# Nanobody mutations at an interface with glucose-specific EIIA

The target was the PTS EIIA type-1 domain of the PTS system glucose-specific EIIA component from Oceanobacillus iheyensis.

Target sequence: DPVFAQKMMGEGVAVKPANGEVISPVDGEVKLVFQTKHAIIVEAENNAEILIHIGLDTVNLEGEGFTAHVKDGDIVKVGDKLMSFDIATIEEKATSSITPIIISN

Starting nanobody, numbered sequentially along the chain: QLQLVESGGGLVQAGGSMRLSCAASGSISNYVMGWHRQAPGKQRELVAAIYSTFAIYDDSVKGRFTISRDNTKNTVYLQMNSLKVEDTAVYYCARRPDFFSSRVYWGQGTQVTVSS

This is the structural model for those sequences.
């Protein structure tokens, strides 16, 4: 749904990862590590929830190429490693490695 | 084949409230569920979407609308408060595998009409 995708990108930022590492942008609590480990939600100290979604259509990899370093409920600080992923696998098997970062209010 | 059936629409006075429901014929647990709306002559636009407890809203409805889900009933809801005439539209339920998936299953829609 192009309208949905355009709306989501306008509500946040998207980055192209230089390496296969996702670090926490905030001090807070891990709210949810997605079952397939392609996305994570962190709740900041101000109660904003931040979705970091690694790549596009990456749910379809069913966990291949993703490693979680944290679990639901973990307390994290800015810079803590959250997830690792294999950029080559994502660029080969998914639509894109572009990683949206969306803030819920 | 998945079925999404919206209900709860109708006529409501401006300032009023209304709750929409969307019953799915299959599981919604691992899916992003959402509500979109389409006013006459306009493109269908996102209203709200939810995965687990993580929800996002269009700026025009923030603070007035609340999306929620009950996975045991395979049902998603839209509570609409402080309704305005510009909220008049057909509201569609949507299910997608991921926030950024182009594969979307749509319901048939339910009309919401807000009168002044």
């Amino acid at each position: 749904d192009p309208v949905f995708a355009q709306k989501m990108m306008g509500e946040g930022v998207a980055v192209k990862p230089a390496n296969g590492e996702v670090i926490s942008p905030v001090d807070g609590e891990v709210k949810l590590v997605f079952q397939t480990k392609h996305a994570i939600i962190v709740e900041a100290e101000n109660n904003a929830e931040i979705l970091i979604h690694i790549g596009l259509d990456t749910v379809n990899l069913e966990g291949e190429g993703f490693t979680a370093h944290v679990k639901d409920g973990d307390i994290v600080k800015v810079g803590d490693k959250l997830m690792s992923f294999d950029i080559a696998t994502i660029e080969e098997k998914a639509t894109s490695s572009i990683t949206p970062i969306i803030i819920s209010n | 084949q998945l079925q999404l059936v919206e209900s709860g629409g109708g006529l409501v006075q401006a300032g009023g409230s209304m709750r929409l429901s969307c019953a799915a014929s299959g599981s919604i647990s691992n899916y992003v569920m959402g509500w979109h709306r389409q006013a006459p002559g306009k493109q269908r636009e996102l209203v709200a979407a939810i995965y687990s407890t993580f929800a996002i809203y269009d700026d025009s409805v923030k603070g007035r609308f609340t999306i929620s889900r009950d996975n045991t009933k395979n049902t998603v809801y839209l509570q609409m408060n402080s309704l305005k005439v510009e909220d008049t539209a057909v509201y569609y339920c949507a299910r997608r595998p991921d926030f950024f998936s182009s594969r979307v299953y749509w319901g048939q829609g339910t009309q919401v009409t807000v009168s002044s």

All structures and binding effects below are model predictions, and experiments might show otherwise.

## Tyr51→Ile/Asp98→Tyr/Phe99→Val

In the starting binder, the initial reference, CDR2 Tyr51 lay against target Leu32 and Phe34. In CDR3, Asp98 hydrogen-bonded to target His38 and His53, and Phe99 contacted target Phe4, Met8 and Leu51. The triply mutated binder was predicted to grip the target far less tightly and was discarded. No reliable binding geometry emerged. Losing aromatic packing and the histidine bonds together may have been responsible.

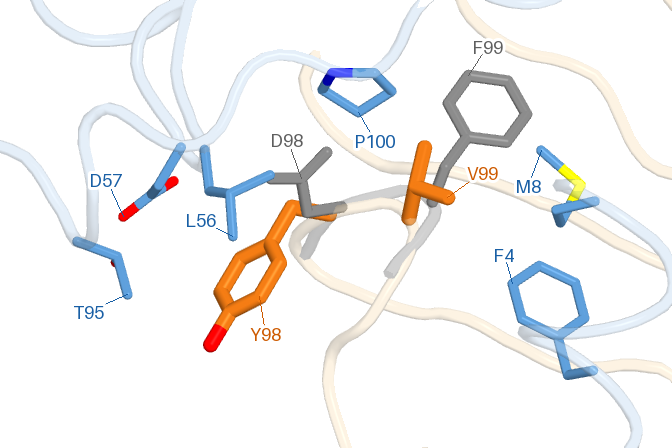
Asp98→Tyr/Phe99→Val (old side chains gray, new orange) with target Phe4, Met8, Leu56, Asp57, Thr95 and Pro100 (blue), the old binder superimposed on the new pose. The close-ups each come from a single predicted structure, whose polar contacts are dashed; the text follows the consensus of the predictions, so the two can differ.

## Tyr51→Phe/Arg96→Ala/Ser101→Asp

Tyr51 was mutated alongside two CDR3 residues: Arg96, which formed a salt bridge with target Asp1 and touched Phe4, and Ser101, which grazed target Asp1 and Asp57. Predicted recognition of the target was about equal to that of the reference, which was retained. Phe51 kept the tyrosine's contacts, while Asp101 met target Val59 near the like-charged Asp57. New packing of binder Val32 and His36 against target Phe4 may have offset the lost salt bridge.

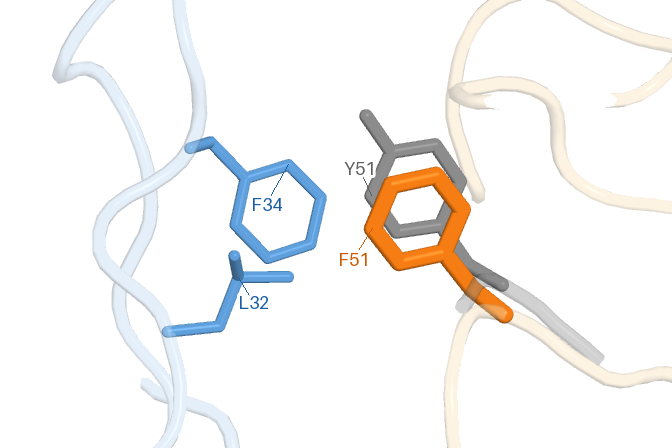
Tyr51→Phe with target Leu32 and Phe34.

## Asn30→Gln/Tyr51→Leu/Phe54→Leu

CDR1 Asn30 scarcely reached target Gln35. In CDR2, Tyr51 contacted target Leu32 and Phe34, and Phe54 sat among target Ile41, Glu49, Leu51 and Ser104. In simulations of the complex, this variant was predicted to bind slightly less favorably than the reference and was dropped. The binder shifted, and Gln30 hydrogen-bonded to the target Gln35 backbone. Leu51 met target Phe34 and Ile41, and Leu54 met target Ile102 and Ser104. The leucines may have filled this surface less well than rings.

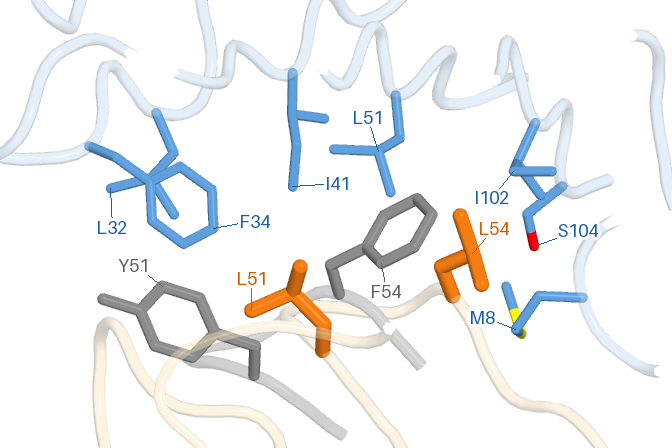
Tyr51→Leu/Phe54→Leu with target Met8, Leu32, Phe34, Ile41, Leu51, Ile102 and Ser104.

## Tyr51→Phe

This mutation removed only the hydroxyl from the ring resting on target Leu32 and Phe34. The Tyr51→Phe form was predicted to grip the target about as tightly, and the reference stood. The ring contacts persisted, and hydrogen bonds appeared from binder Thr53 to target Lys31 and from binder Lys62 to the target Asn105 backbone. The hydroxyl therefore seemed dispensable.

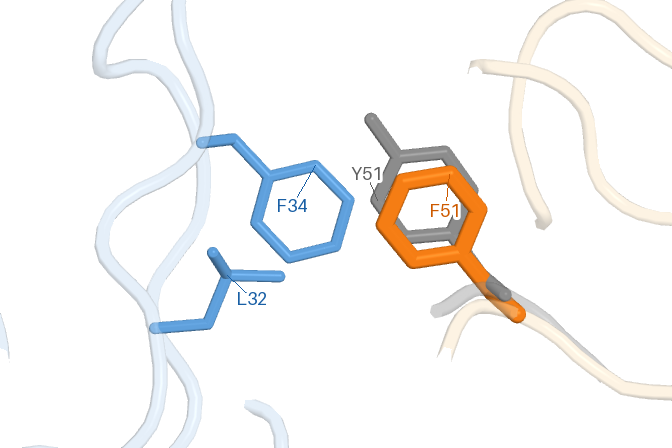
Tyr51→Phe beside target Leu32 and Phe34.

## Ala55→Pro/Ser101→Asp

The backbone of CDR2 Ala55 hydrogen-bonded to target Ser104, while Ser101 lay at the margin near target Asp1 and Asp57. In this variant, computed recognition was poorer than in the reference, and neither mutation was kept. Pro55 lost the hydrogen bond, neighboring Phe54 lost contact with target Glu49, and Asp101 lay close to target Asp57. Proline's constrained backbone or charge repulsion could have contributed in this setting, but their effects were not separated.

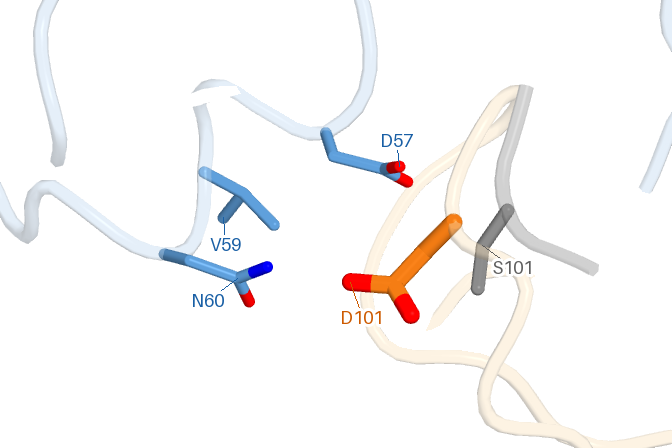
Ser101→Asp with target Asp57, Val59 and Asn60.

## Ser52→Arg

CDR2 Ser52 made only glancing contact with target Leu32. In simulations, the Ser52→Arg variant was predicted to bind more favorably and became the reference. Arg52 packed against Leu32 without forming a salt bridge, suggesting that its long aliphatic stem mattered more than its charge. In CDR3, Phe100 and Ser102 gained backbone hydrogen bonds to target Asp57, and Asp98 added packing against target His38.

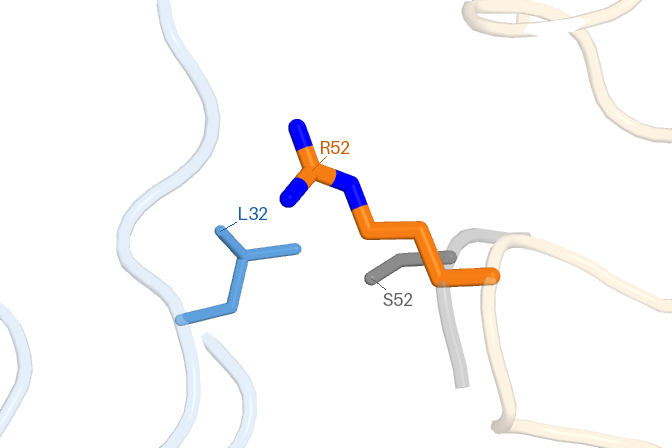
Ser52→Arg with target Leu32.

## Ala55→Pro/Phe100→Ile

Ala55 bonded to target Ser104, and CDR3 Phe100 contacted target Ala5, Met8, His53, Leu56, Pro100 and Ile102, besides the Asp57 backbone. The mutated binder was predicted to grip about as tightly as the reference and was not adopted. Pro55 made no lasting contact, and Ile100 retained only target Met8 and His53. The binder shifted, however, pairing its Asn30 with target Gln35, its Val32 with Phe34 and its Arg44 with Asp1, which may have compensated.

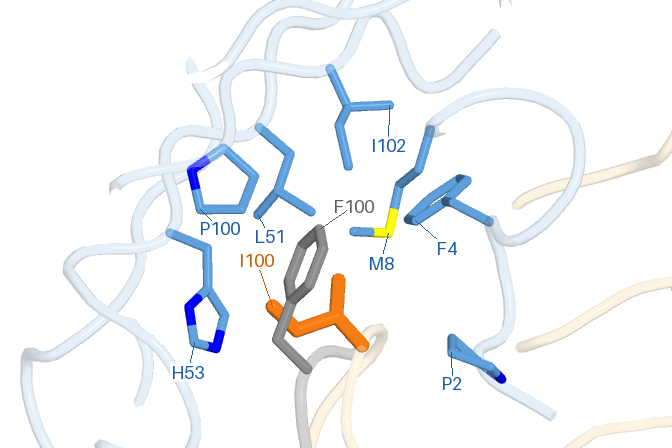
Phe100→Ile with target Pro2, Phe4, Met8, Leu51, His53, Pro100 and Ile102.

## Tyr51→Phe/Ser101→Asp

Tyr51 still rested on target Leu32 and Phe34, and Ser101 brushed target Asp57 and Val59. Predicted recognition in this variant roughly equaled that of the reference, which remained in place. Phe51 kept only Phe34, and Asp101 sat near target Asp57, which lost a hydrogen bond from binder Ser102. Binder Phe54 gained contact with target Ile102, possibly balancing these losses.

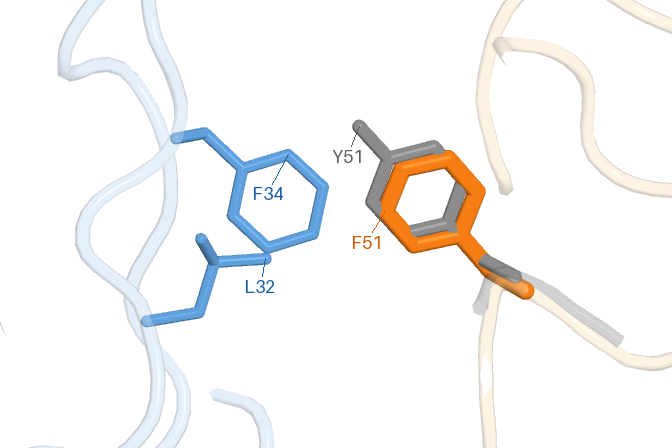
Tyr51→Phe shown with target Leu32 and Phe34.

## Phe54→Asn

The CDR2 Phe54 ring lay across target strand residues Ile41, Glu49, Leu51 and Ser104. In simulations, the Phe54→Asn variant was predicted to bind far less favorably than the reference and was rejected. It could not be placed on the target with confidence. A small polar amide probably could not cover this largely nonpolar patch, consistent with the much milder predicted loss in the variant containing hydrophobic Leu54.

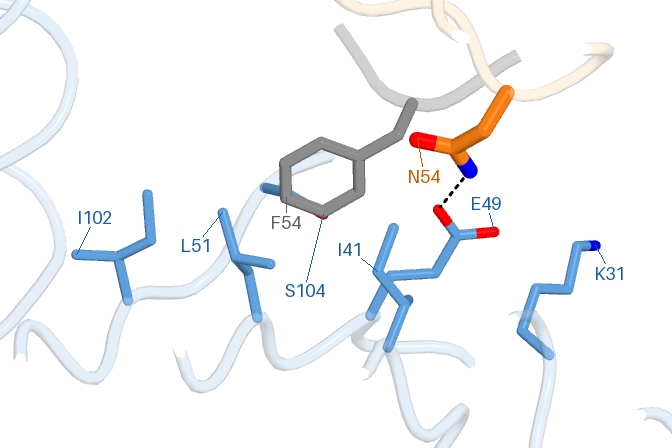
Phe54→Asn with target Lys31, Ile41, Glu49, Leu51, Ile102 and Ser104.

## Asp58→Gln/Asp98→Asn

CDR2 Asp58 formed a salt bridge with target Lys7, and CDR3 Asp98 hydrogen-bonded to target His38 and His53 while touching Val59. The form carrying both amides was predicted to grip far less tightly and was set aside. Its contacts were too uncertain to interpret. Neutralizing position 58 would remove the salt bridge, and asparagine at 98 would exchange a hydrogen-bond acceptor for a donor, so either mutation could have been responsible.

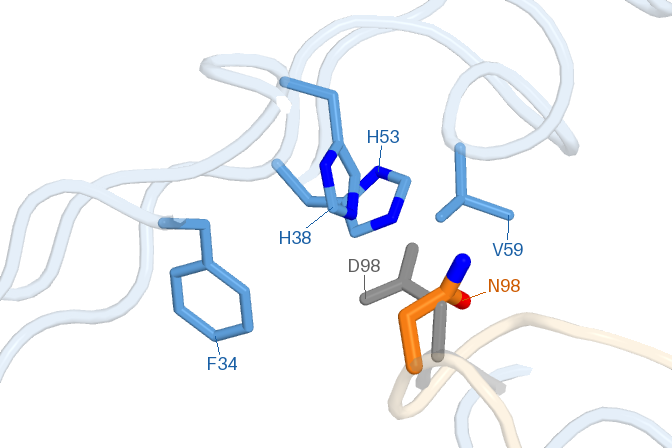
Asp98→Asn with target Phe34, His38, His53 and Val59.

## Ile56→Tyr

CDR2 Ile56 touched target Met8. In the Ile56→Tyr variant, modelled recognition was about equal to that of the reference, so isoleucine stayed. Tyr56 kept Met8, reached target Glu11 and Ile102, and hydrogen-bonded to Glu11. The added contacts brought no evident benefit, perhaps because removing water from the polar groups offset them.

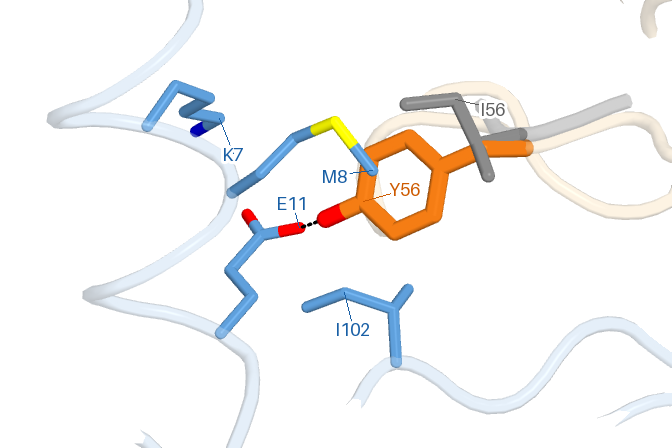
Ile56→Tyr with target Lys7, Met8, Glu11 and Ile102.

## Arg103→Leu

CDR3 Arg103 hydrogen-bonded to target Asn60. In simulations, the Arg103→Leu variant was predicted to bind about as favorably as the reference and was not carried forward. Leu103 had no persistent partner, and binder Asp58 lost its packing against target Lys7. Binder Ile56 and Ser102 gained contacts with target Ile102 and Asp1, respectively. The Asn60 bond thus appeared minor or replaceable.

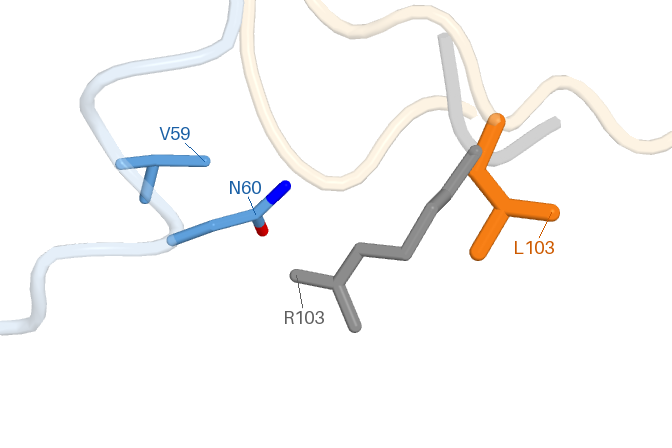
Arg103→Leu with target Val59 and Asn60.

## Val32→Ala/Val104→Ile

Neither CDR1 Val32 nor CDR3 Val104 contacted the target consistently. The Val32→Ala/Val104→Ile form was predicted to grip more tightly and became the reference. The new residues also lacked stable target contacts. Binder Phe54 gained target Ile102, while binder Asp58 and Asp98 lost packing against target Lys7 and His38, respectively. These contacts did not explain the gain, although an effect on loop shape was possible.

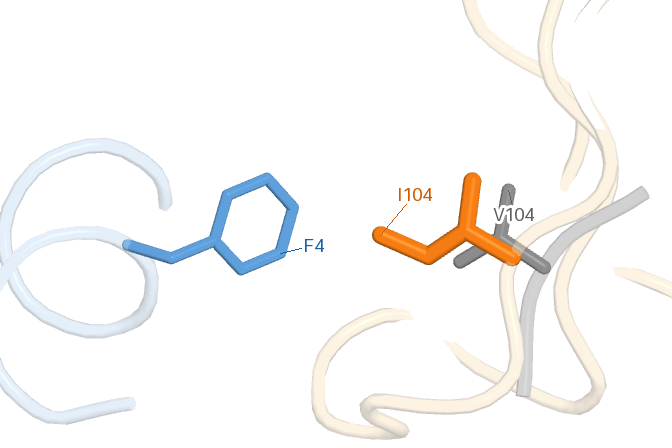
Val104→Ile with target Phe4.

## Ser29→Thr/Arg96→Ala/Ser101→Asp

CDR1 Ser29 had no regular target partner, Arg96 now leaned on target Met8, and Ser101 skimmed target Asp57 and Val59. Predicted recognition was improved over the reference, and all three mutations were carried forward. Thr29 remained unengaged, Ala96 packed against target Phe4, and binder His36 and the Asp101 backbone hydrogen-bonded to the Phe4 backbone. Asp101 also touched target Val59, despite the nearby Asp57.

Removing arginine's bulk may have let Phe4 settle against the binder. However, the same mutations at 96 and 101 had given no gain alongside Tyr51→Phe, so the benefit probably depended on the surrounding sequence.

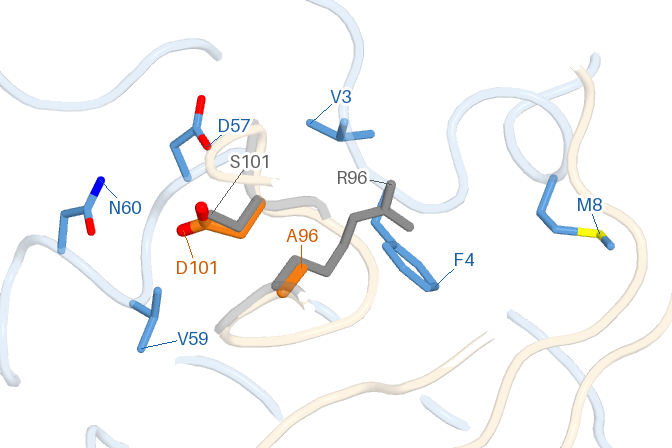
Arg96→Ala/Ser101→Asp with target Val3, Phe4, Met8, Asp57, Val59 and Asn60.

## Tyr51→Phe/Phe100→Tyr

Tyr51 contacted target Phe34, while Phe100 nestled among target Ala5, Met9, His53, Leu56, Pro100 and Ile102. In simulations, this variant was predicted to bind far less favorably than the reference and was discarded. No dependable arrangement of the complex was found. Because Tyr51→Phe alone had been neutral earlier, a hydroxyl forced into the mostly nonpolar site around binder position 100 was the likelier cause, though it was not tested separately.

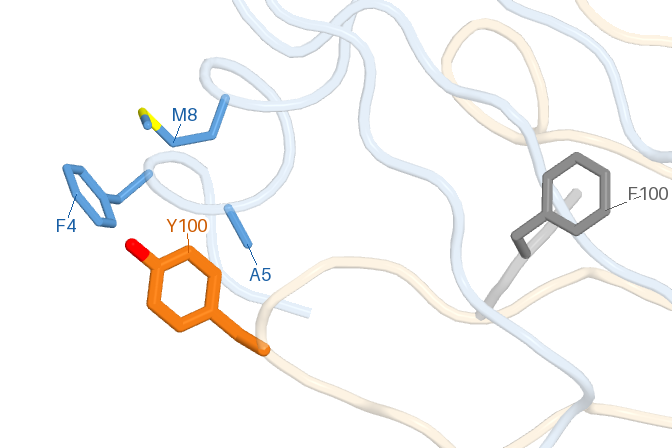
Phe100→Tyr with target Phe4, Ala5 and Met8, the old binder superimposed on the new pose.

## Ser29→Thr/Val32→Ala/Ser52→Arg/Arg96→Ala/Ser101→Asp/Val104→Ile

The best design combined these mutations. It was predicted to bind far more favorably than the starting nanobody, through a confidently modelled interface.

Final sequence: QLQLVESGGGLVQAGGSMRLSCAASGSITNYAMGWHRQAPGKQRELVAAIYRTFAIYDDSVKGRFTISRDNTKNTVYLQMNSLKVEDTAVYYCARAPDFFDSRIYWGQGTQVTVSS

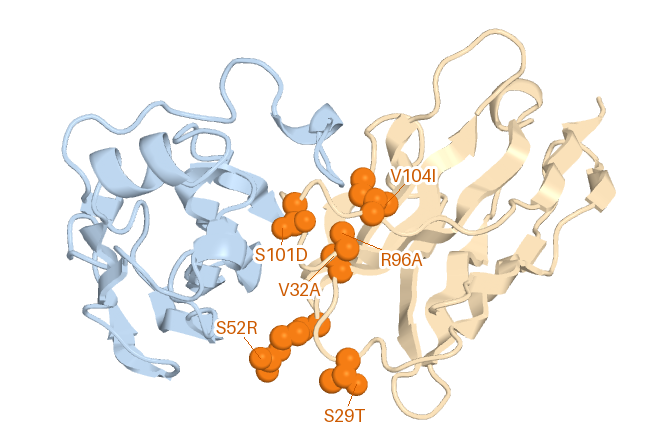
The final complex, with the target pale blue, the binder pale orange and side chains differing from the start as orange spheres.

Overall, the predictions favored hydrophobic rings at binder positions 54, 99 and 100, covering the target surface around Leu51, His53 and Ile102, with the most direct evidence for Phe54. Position 51 accepted tyrosine or phenylalanine against target Phe34, and arginine's long side chain at 52 reached target Leu32. Target Phe4 was enclosed by binder His36, Phe99 and Ile104, together with small alanines at 49, 94 and 96.

The predictions also favored retaining binder Asp58 opposite target Lys7 and binder Asp98 opposite target His38 and His53, whereas binder positions 56 and 103 tolerated the replacements tried. They argued against a small polar residue at 54, neutralizing both aspartates together, replacing Tyr51, Asp98 and Phe99 at once and, probably, adding a hydroxyl to Phe100.